Side-chain changes in a minibinder against a fungal thioredoxin domain-containing protein

The target was a thioredoxin domain-containing protein from Fungi incertae sedis.

Target sequence: MVQFIRVSSEEFDSKVQQAVQDEQNNVFVVFFGTEMDETNESWCPDCVIADPLIRKSLLAVPNAVLIEAPVGLRDEWKGNTTHPYRVKYNVPAIPTLYNWSKAGPGARLVEEEAADLAKLQAFVQN

Starting binder sequence: QTILEKLEDFLSKFEGGDESEEANEMKYYLRKFIRKAKSGELTEEDKAEIRELRHEVIIFLMDNQ

A model of the two together, with the target as the first chain:
């Protein structure tokens, strides 16, 4: 069963550190564009496409934890080179799916890579 | 596309075939949220639940093309 944990930017560090403390957990983090109130979907079309595929790929992963980290609305993300996730965790674009450990962010899939089910399946199985 | 229109689109993808108990459960929740959306009663909690339902529906449709 996959555990999903939605985080704000203020919660991100503490929630991620809590998740990786349990060595049984296989921790992943997805950075994506925040859902818009009117559509209830991310403003980022690539994120909308990738989201169910990421979730599908994790179904077979034992003790999977997916940290869901919305980056903000379009105007908060696009062109904002000082966004904390860009600066602190080197998130270059969205969606970005990271493998995460006590050592921090590891391997990743970026943009269209995170919507390729074959790449996702290989990625989440280490 | 509005939340209501997206829910109706998902429900329409279950039309025209024999459906499992899993499909019928998804249709039940889709109809529930369609009714709430039409009445203007969607809460933030409802929106979060609709996002989870969307994932389940999409994964189900992929698995049962």
């Amino acid at each position: 069963m996959v555990q999903f944990i939605r985080v704000s930017s203020e919660e991100f560090d503490s929630k991620v550190q809590q998740a990786v403390q349990d060595e049984q957990n296989n921790v992943f983090v997805v950075f994506f564009g925040t859902e818009m109130d009117e559509t209830n979907e991310s403003w980022c079309p690539d994120c909308v496409i990738a989201d169910p595929l990421i979730r599908k790929s994790l179904l077979a992963v034992p003790n999977a934890v997916l940290i869901e980290a919305p980056v903000g609305l379009r105007d908060e993300w696009k062109g904002n080179t000082t966004h904390p996730y860009r600066v602190k965790y080197n998130v270059p674009a969205i969606p970005t799916l990271y493998n995460w450990s006590k050592a921090g962010p590891g391997a990743r899939l970026v943009e269209e890579e995170a919507a390729d089910l074959a790449k996702l399946q290989a990625f989440v199985q280490n | 596309q509005t939340i209501l229109e997206k829910l109706e689109d998902f429900l329409s993808k279950f039309e025209g075939g024999d459906e499992s108990e899993e499909a019928n459960e998804m249709k039940y929740y889709l109809r529930k949220f369609i009714r709430k959306a039409k009445s203007g009663e969607l809460t933030e909690e409802d929106k979060a639940e609709i996002r989870e339902l969307r994932h389940e529906v999409i994964i189900f449709l992929m698995d049962n093309q």

Every structure described here was modelled, and every effect on binding came from a computed assessment of the interface rather than a measurement.

Step 1. The starting binder received K6R/I59D/D63E. K6, in helix 1, had formed a salt bridge with target E41. In helix 3, I59 had rested against target R55, K56 and L59, and D63 had paired with that same lysine. Predicted binding was much weaker, and the starting design remained the parent sequence. Binder R6 kept the salt bridge, but D59 and E63 made no lasting contact, and M62 lost its hold on target L53. The damage probably arose in helix 3, where a short carboxylate would be a poor substitute for isoleucine against leucine and the hydrocarbon stems of basic residues.

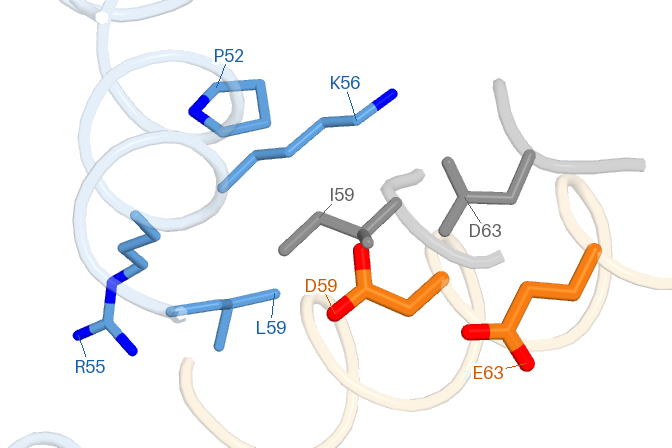
I59D and D63E beside target P52, R55, K56 and L59, with old side chains gray, new ones orange and target residues blue. Dashes in these pictures mark polar contacts in a single prediction; the text counts only contacts that most of the models share.

Step 2. I3Y/R51K/E52Q/R54Y altered I3, which lay against target T39 and N40, and three charged residues of helix 3. On the target, R51 had engaged E35 and N40, E52 had paired with R55, and R54 had reached E41, D51 and the backbone of V48. The variant came out far behind in the prediction and was dropped. It could not be placed reliably on the target. Disturbing several salt bridges together was a plausible cause, although no single change could be blamed.

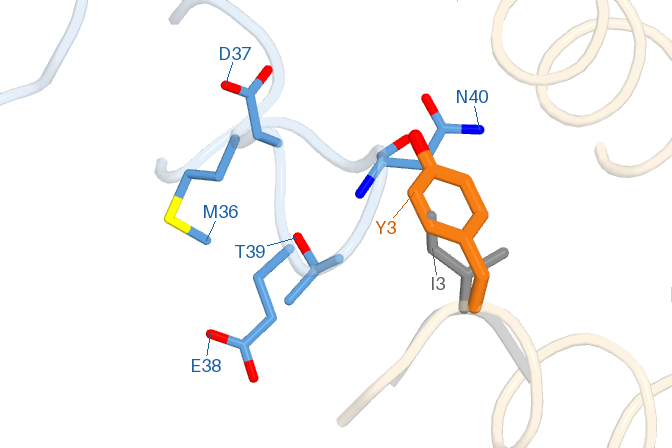
I3Y, overlaid on the parent's pose, near target M36 through N40.

Step 3. K6L/E8Q/H55N replaced the lysine paired with target E41, a helix 1 glutamate without a target partner, and a helix 3 histidine hydrogen-bonded to target D51 and R55. Predicted affinity increased, and this variant became the parent sequence. L6 only grazed target E41, and Q8 stayed out of contact. N55 kept a hydrogen bond to target D51 and sat against target P52 and R55. The compact amide may have fitted this spot better than the ring, but its contribution was not separated from those of the other changes.

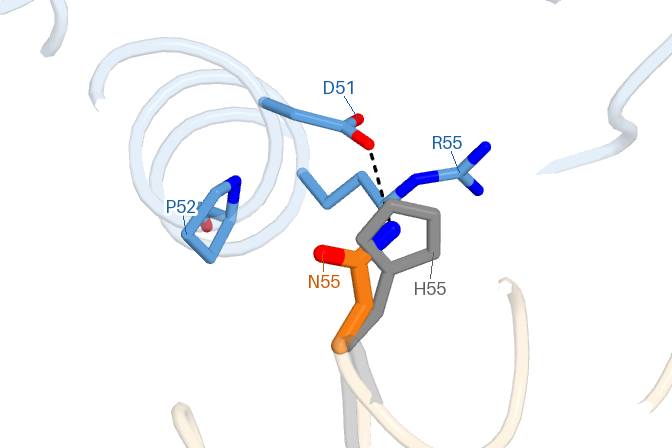
H55N with target D51, P52 and R55.

Step 4. The next changes were I3M/L6F/E44A/K47R. I3 and L6 had bordered the target loop carrying N40 and E41. In helix 3, E44 had sat near the like charge of target D37, while K47 had hydrogen-bonded to the D37 backbone and leaned on N40. The result was markedly inferior by the score and was discarded. M3 touched target N40, but F6 and A44 had no stable partners, and R47 retained the hydrogen bonds without the packing. Any relief of charge repulsion was apparently outweighed, perhaps by a looser fit along the loop.

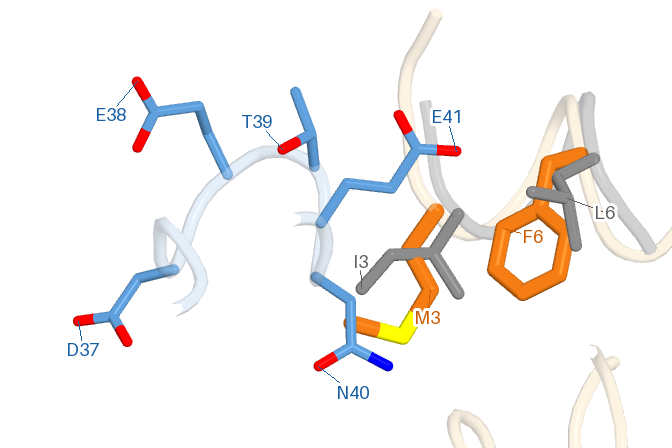
I3M and L6F alongside target D37 through E41.

Step 5. I50S/I58W/D63I fell entirely within helix 3, where I50 had brushed target N40, I58 had covered target P52, and D63 had formed a salt bridge with target K56. These changes were expected to reduce affinity greatly and were not kept. No dependable binding geometry emerged. Tryptophan may have been too bulky over the proline, and isoleucine could not supply the charge that had complemented the lysine.

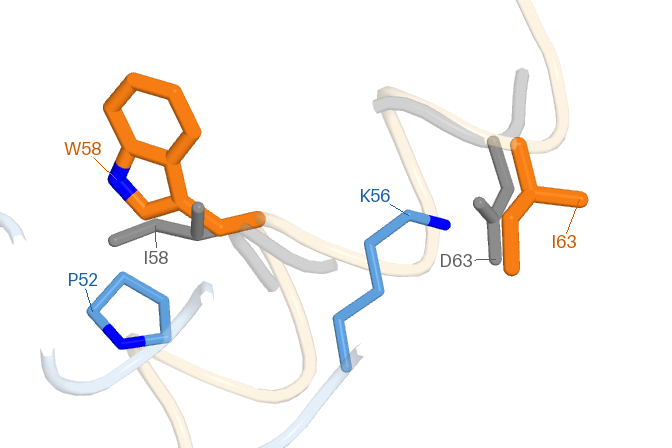
I58W and D63I, superimposed on the parent's pose, with target P52 and K56.

Step 6. F14L/M26H/Y28A/L61F changed one residue in helix 1, two in helix 2 and one in helix 3, none in sustained contact with the target. The variant came out ahead in the prediction and became the parent sequence. The new side chains did not engage the target either, although binder N55 now packed against target D51 as well as hydrogen-bonding to it. A small adjustment of the helical bundle might have been responsible, but the contacts did not reveal which change mattered.

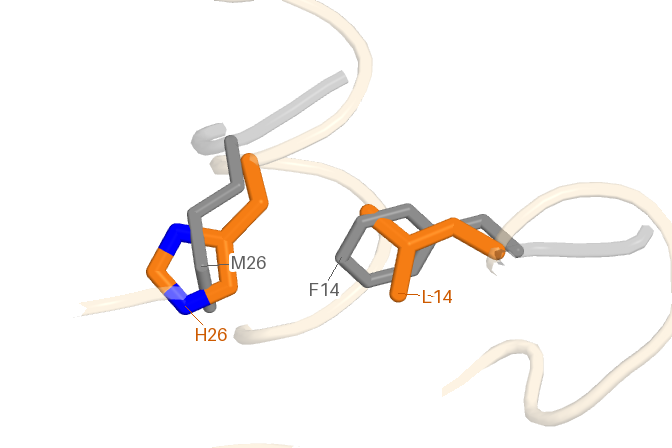
F14L and M26H, with no target residue near enough to be drawn.

Step 7. N55Q/I59L/M62F modified successive turns of helix 3. N55 had fitted among target D51, P52 and R55, I59 had met target R55, K56 and L59, and M62 had lain across target L53 and K56. Predicted affinity decreased sharply, so the parent sequence stood. The model gave no trustworthy arrangement of the complex. Since each change preserved polar or nonpolar character, the result suggested that length and shape also mattered along this stretch.

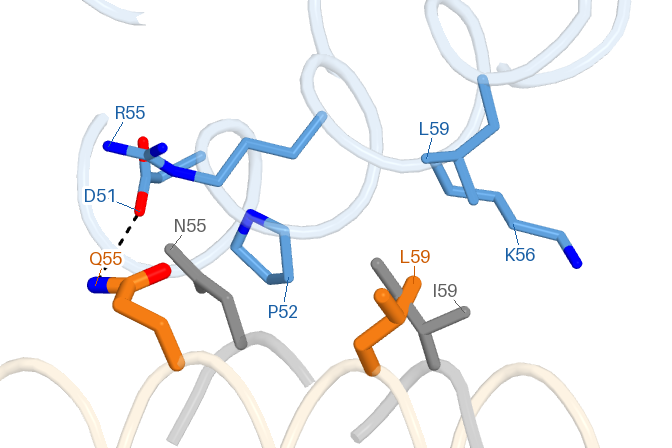
N55Q and I59L with target D51, P52, R55, K56 and L59.

Step 8. In Q1S/R51N/N55R, the terminal Q1 had only skimmed target T39. R51 had made a salt bridge with target E35 and a hydrogen bond with target N40, and N55 had bonded to target D51. Predicted binding was far weaker, and the changes were rejected. The binder's position on the target was left uncertain. Asparagine at 51 lacked arginine's reach and charge, while arginine at 55 may have been crowded or repelled by the target's own R55.

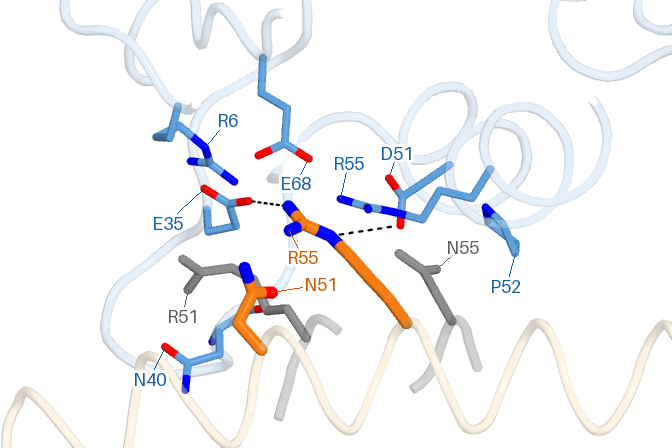
N55R and R51N amid target residues including E35, N40, D51 and R55.

Step 9. E5G/L7M/F10L/E19S involved helix 1 and the following loop, at sites with no persistent target contact. Predicted affinity was essentially unchanged, and the parent sequence was retained. The replacements also stayed off the target. Binder I3 gained a backbone hydrogen bond with target E38, and L6 settled against target T39 and E41, yet these additions brought no evident net benefit.

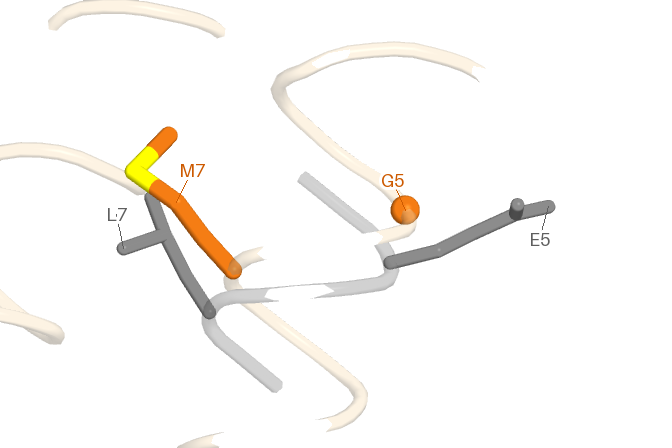
E5G and L7M, with no target residue within drawing range.

Step 10. E52Y/N55M/I59K exchanged three neighbours of target R55. Binder E52 had formed a salt bridge with it, and N55 and I59 had packed against it. The variant was far inferior by the score and was set aside. Its contacts could not be assigned with confidence. Removing an acid and adding a lysine near target R55 and K56 probably spoiled the charge match, and methionine could not reproduce the hydrogen bond to target D51.

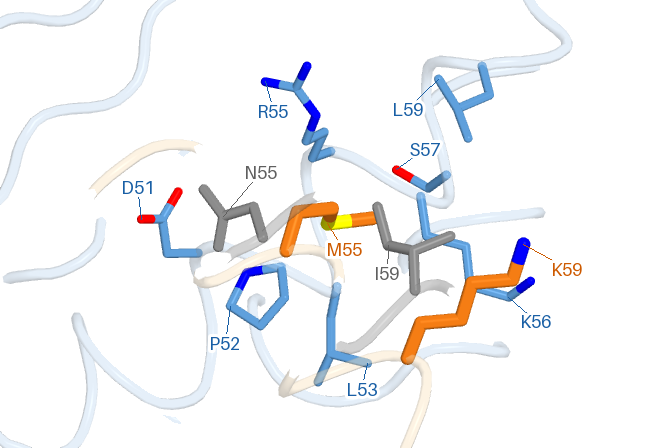
N55M and I59K, laid onto the parent's pose, near target D51, P52, R55, K56 and L59.

Step 11. R51L/E52N/I59Y replaced the binder's salt-bridge partners for target E35 and R55, together with the isoleucine beside target K56 and L59. Predicted affinity decreased steeply, leaving the parent sequence in place. No well-defined complex was obtained. The loss of both ion pairs offered a likely explanation, with the larger tyrosine possibly adding strain.

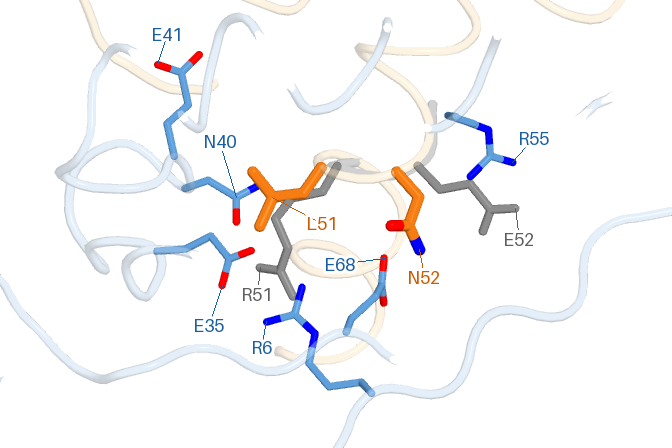
R51L and E52N, overlaid on the parent's pose, near target R6, E35, N40 and R55.

Step 12. Q1R/E52L/N55V/I58L altered residues whose target partners had included T39, R55, D51 and P52, respectively. Predicted binding was weaker, and the variant was not adopted. R1 still just reached target T39, and L58 still covered target P52. L52 traded its salt bridge for contact with target F4, while V55 touched target P52 and R55 but lost the hydrogen bond to D51. Binder R54 regained its links to target D51 and V48. These gains apparently did not repay the polar interactions given up.

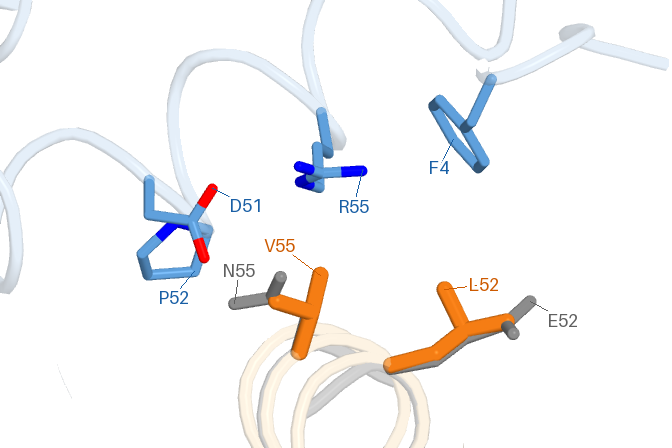
N55V and E52L with target F4, D51, P52 and R55.

Step 13. I3V/R51M/E52F/E56S came next. I3 and R51 had both lain against target N40, R51 and E52 had paired with target E35 and R55, respectively, and E56 in helix 3 had lacked a regular partner. The set was expected to reduce affinity substantially and went no further. The model found no convincing placement. As in step 11, neutral residues at 51 and 52 could form neither salt bridge, which was again a probable cause.

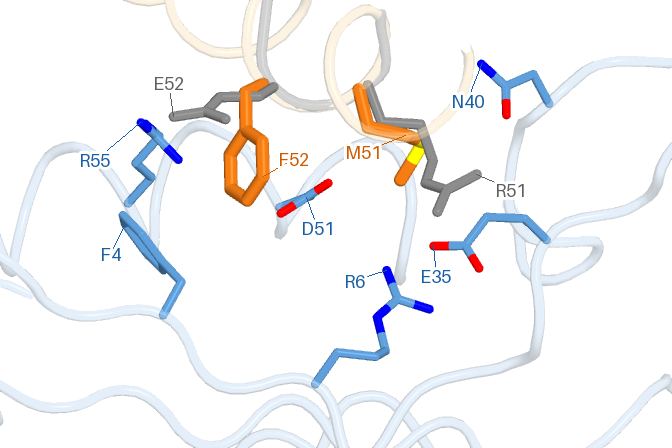
R51M and E52F, superimposed on the parent's pose, near target F4, E35, N40 and R55.

Step 14. L6G/K13R/D18Y/N24Q spanned helix 1, helix 2 and the loop between them. Only L6 had reached the target, touching E41 lightly. The variant came out about level in the prediction, and the parent sequence was kept. None of the new residues held a target contact. Binder I3 gained packing against target T39, while N55 lost its packing against target D51. The leucine side chain at position 6 thus appeared dispensable.

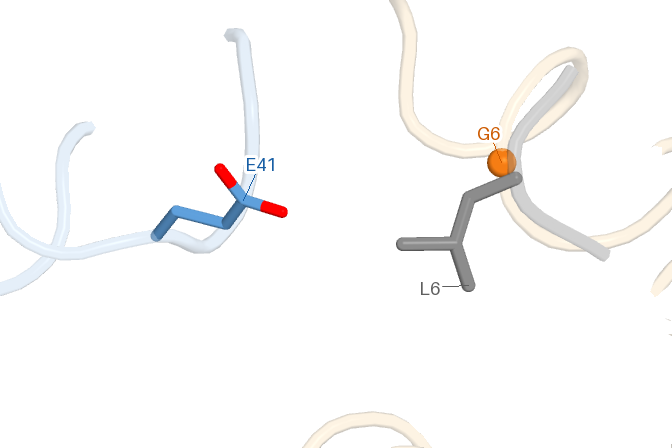
L6G beside target E41.

Step 15. L6N/K47N/R54N/N55V replaced L6 and R54, which had respectively grazed and formed a salt bridge with target E41, along with K47 beside target N40 and N55 beside target D51. Predicted binding was much weaker, and the changes were abandoned. N47 preserved the contacts with target N40, but N6 and N54 were disengaged, and V55 touched only target P52 and R55. The fall exceeded that in step 12, which also included N55V, hinting that the lost R54 salt bridge added to the cost.

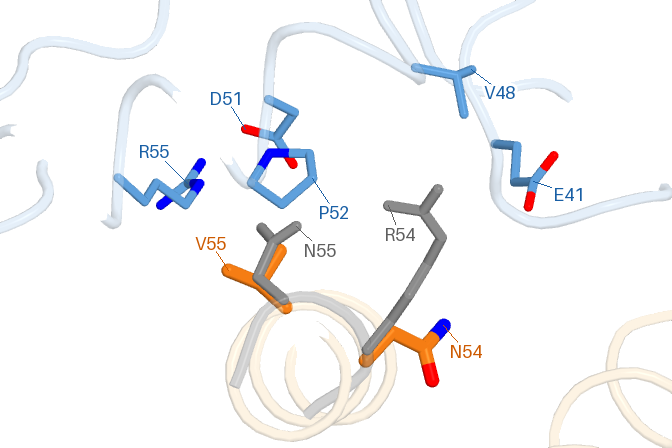
N55V and R54N with target E41, V48, D51, P52 and R55.

Step 16. I3S/I59E/M62E put polar residues where I3 had met target N40 and where I59 and M62 had covered target L53, R55, K56 and L59. The variant fell far behind in the prediction and was not carried forward. Its binding mode remained unresolved. Despite the nearby positive charges, this patch seemed to favor nonpolar cover over acids, consistent with step 1.

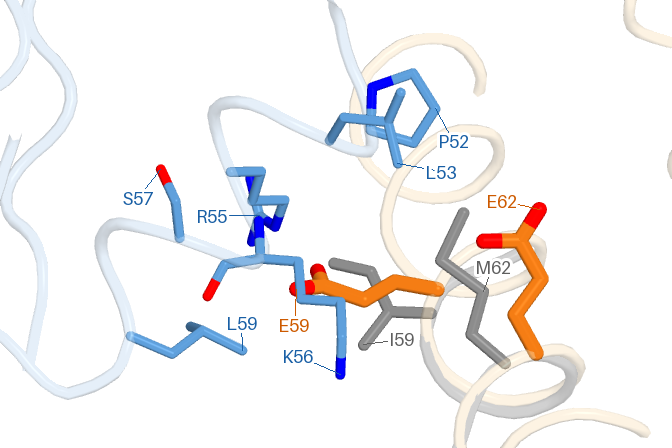
I59E and M62E, laid onto the parent's pose, near target L53, R55, K56 and L59.

The best design was the product of step 6, which carried K6L/E8Q/H55N and F14L/M26H/Y28A/L61F. Its predicted binding was much stronger than that of the starting design, and its interface was modelled with confidence.

Final binder sequence: QTILELLQDFLSKLEGGDESEEANEHKAYLRKFIRKAKSGELTEEDKAEIRELRNEVIIFFMDNQ

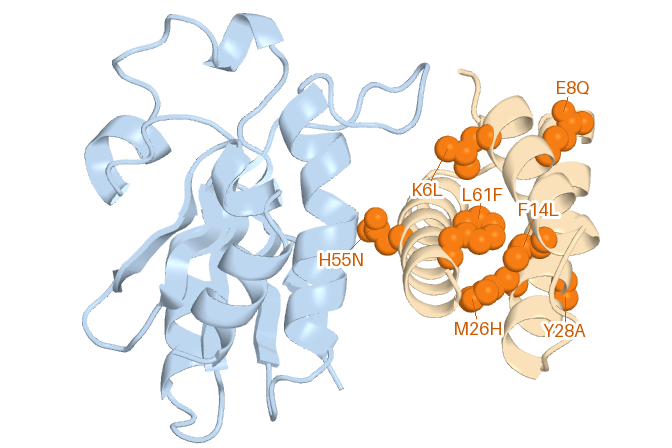
The final complex, with the target pale blue, the binder pale orange and side chains differing from the start shown as orange spheres.

The predictions favored an interface carried by binder helix 3. Its polar section placed K47 against target N40, R51 against target E35 and N40, R54 opposite target E41, and E52 opposite target R55. At position 55, the best design used a compact hydrogen-bonding asparagine beside target D51 and P52. Farther along, the predictions favored medium-sized nonpolar side chains, with I58, I59 and M62 covering the target helix from P52 to L59, followed by D63 to pair with target K56. They disfavored combinations that neutralized positions 51, 52 or 54, put long or nonpolar residues at 55, introduced charge at 59 or 62, or placed aromatic rings at 58, 59 or 62. Positions away from the interface were more tolerant and offered room for predicted gains. Because the changes always came in groups, each preference at a single position remained an inference.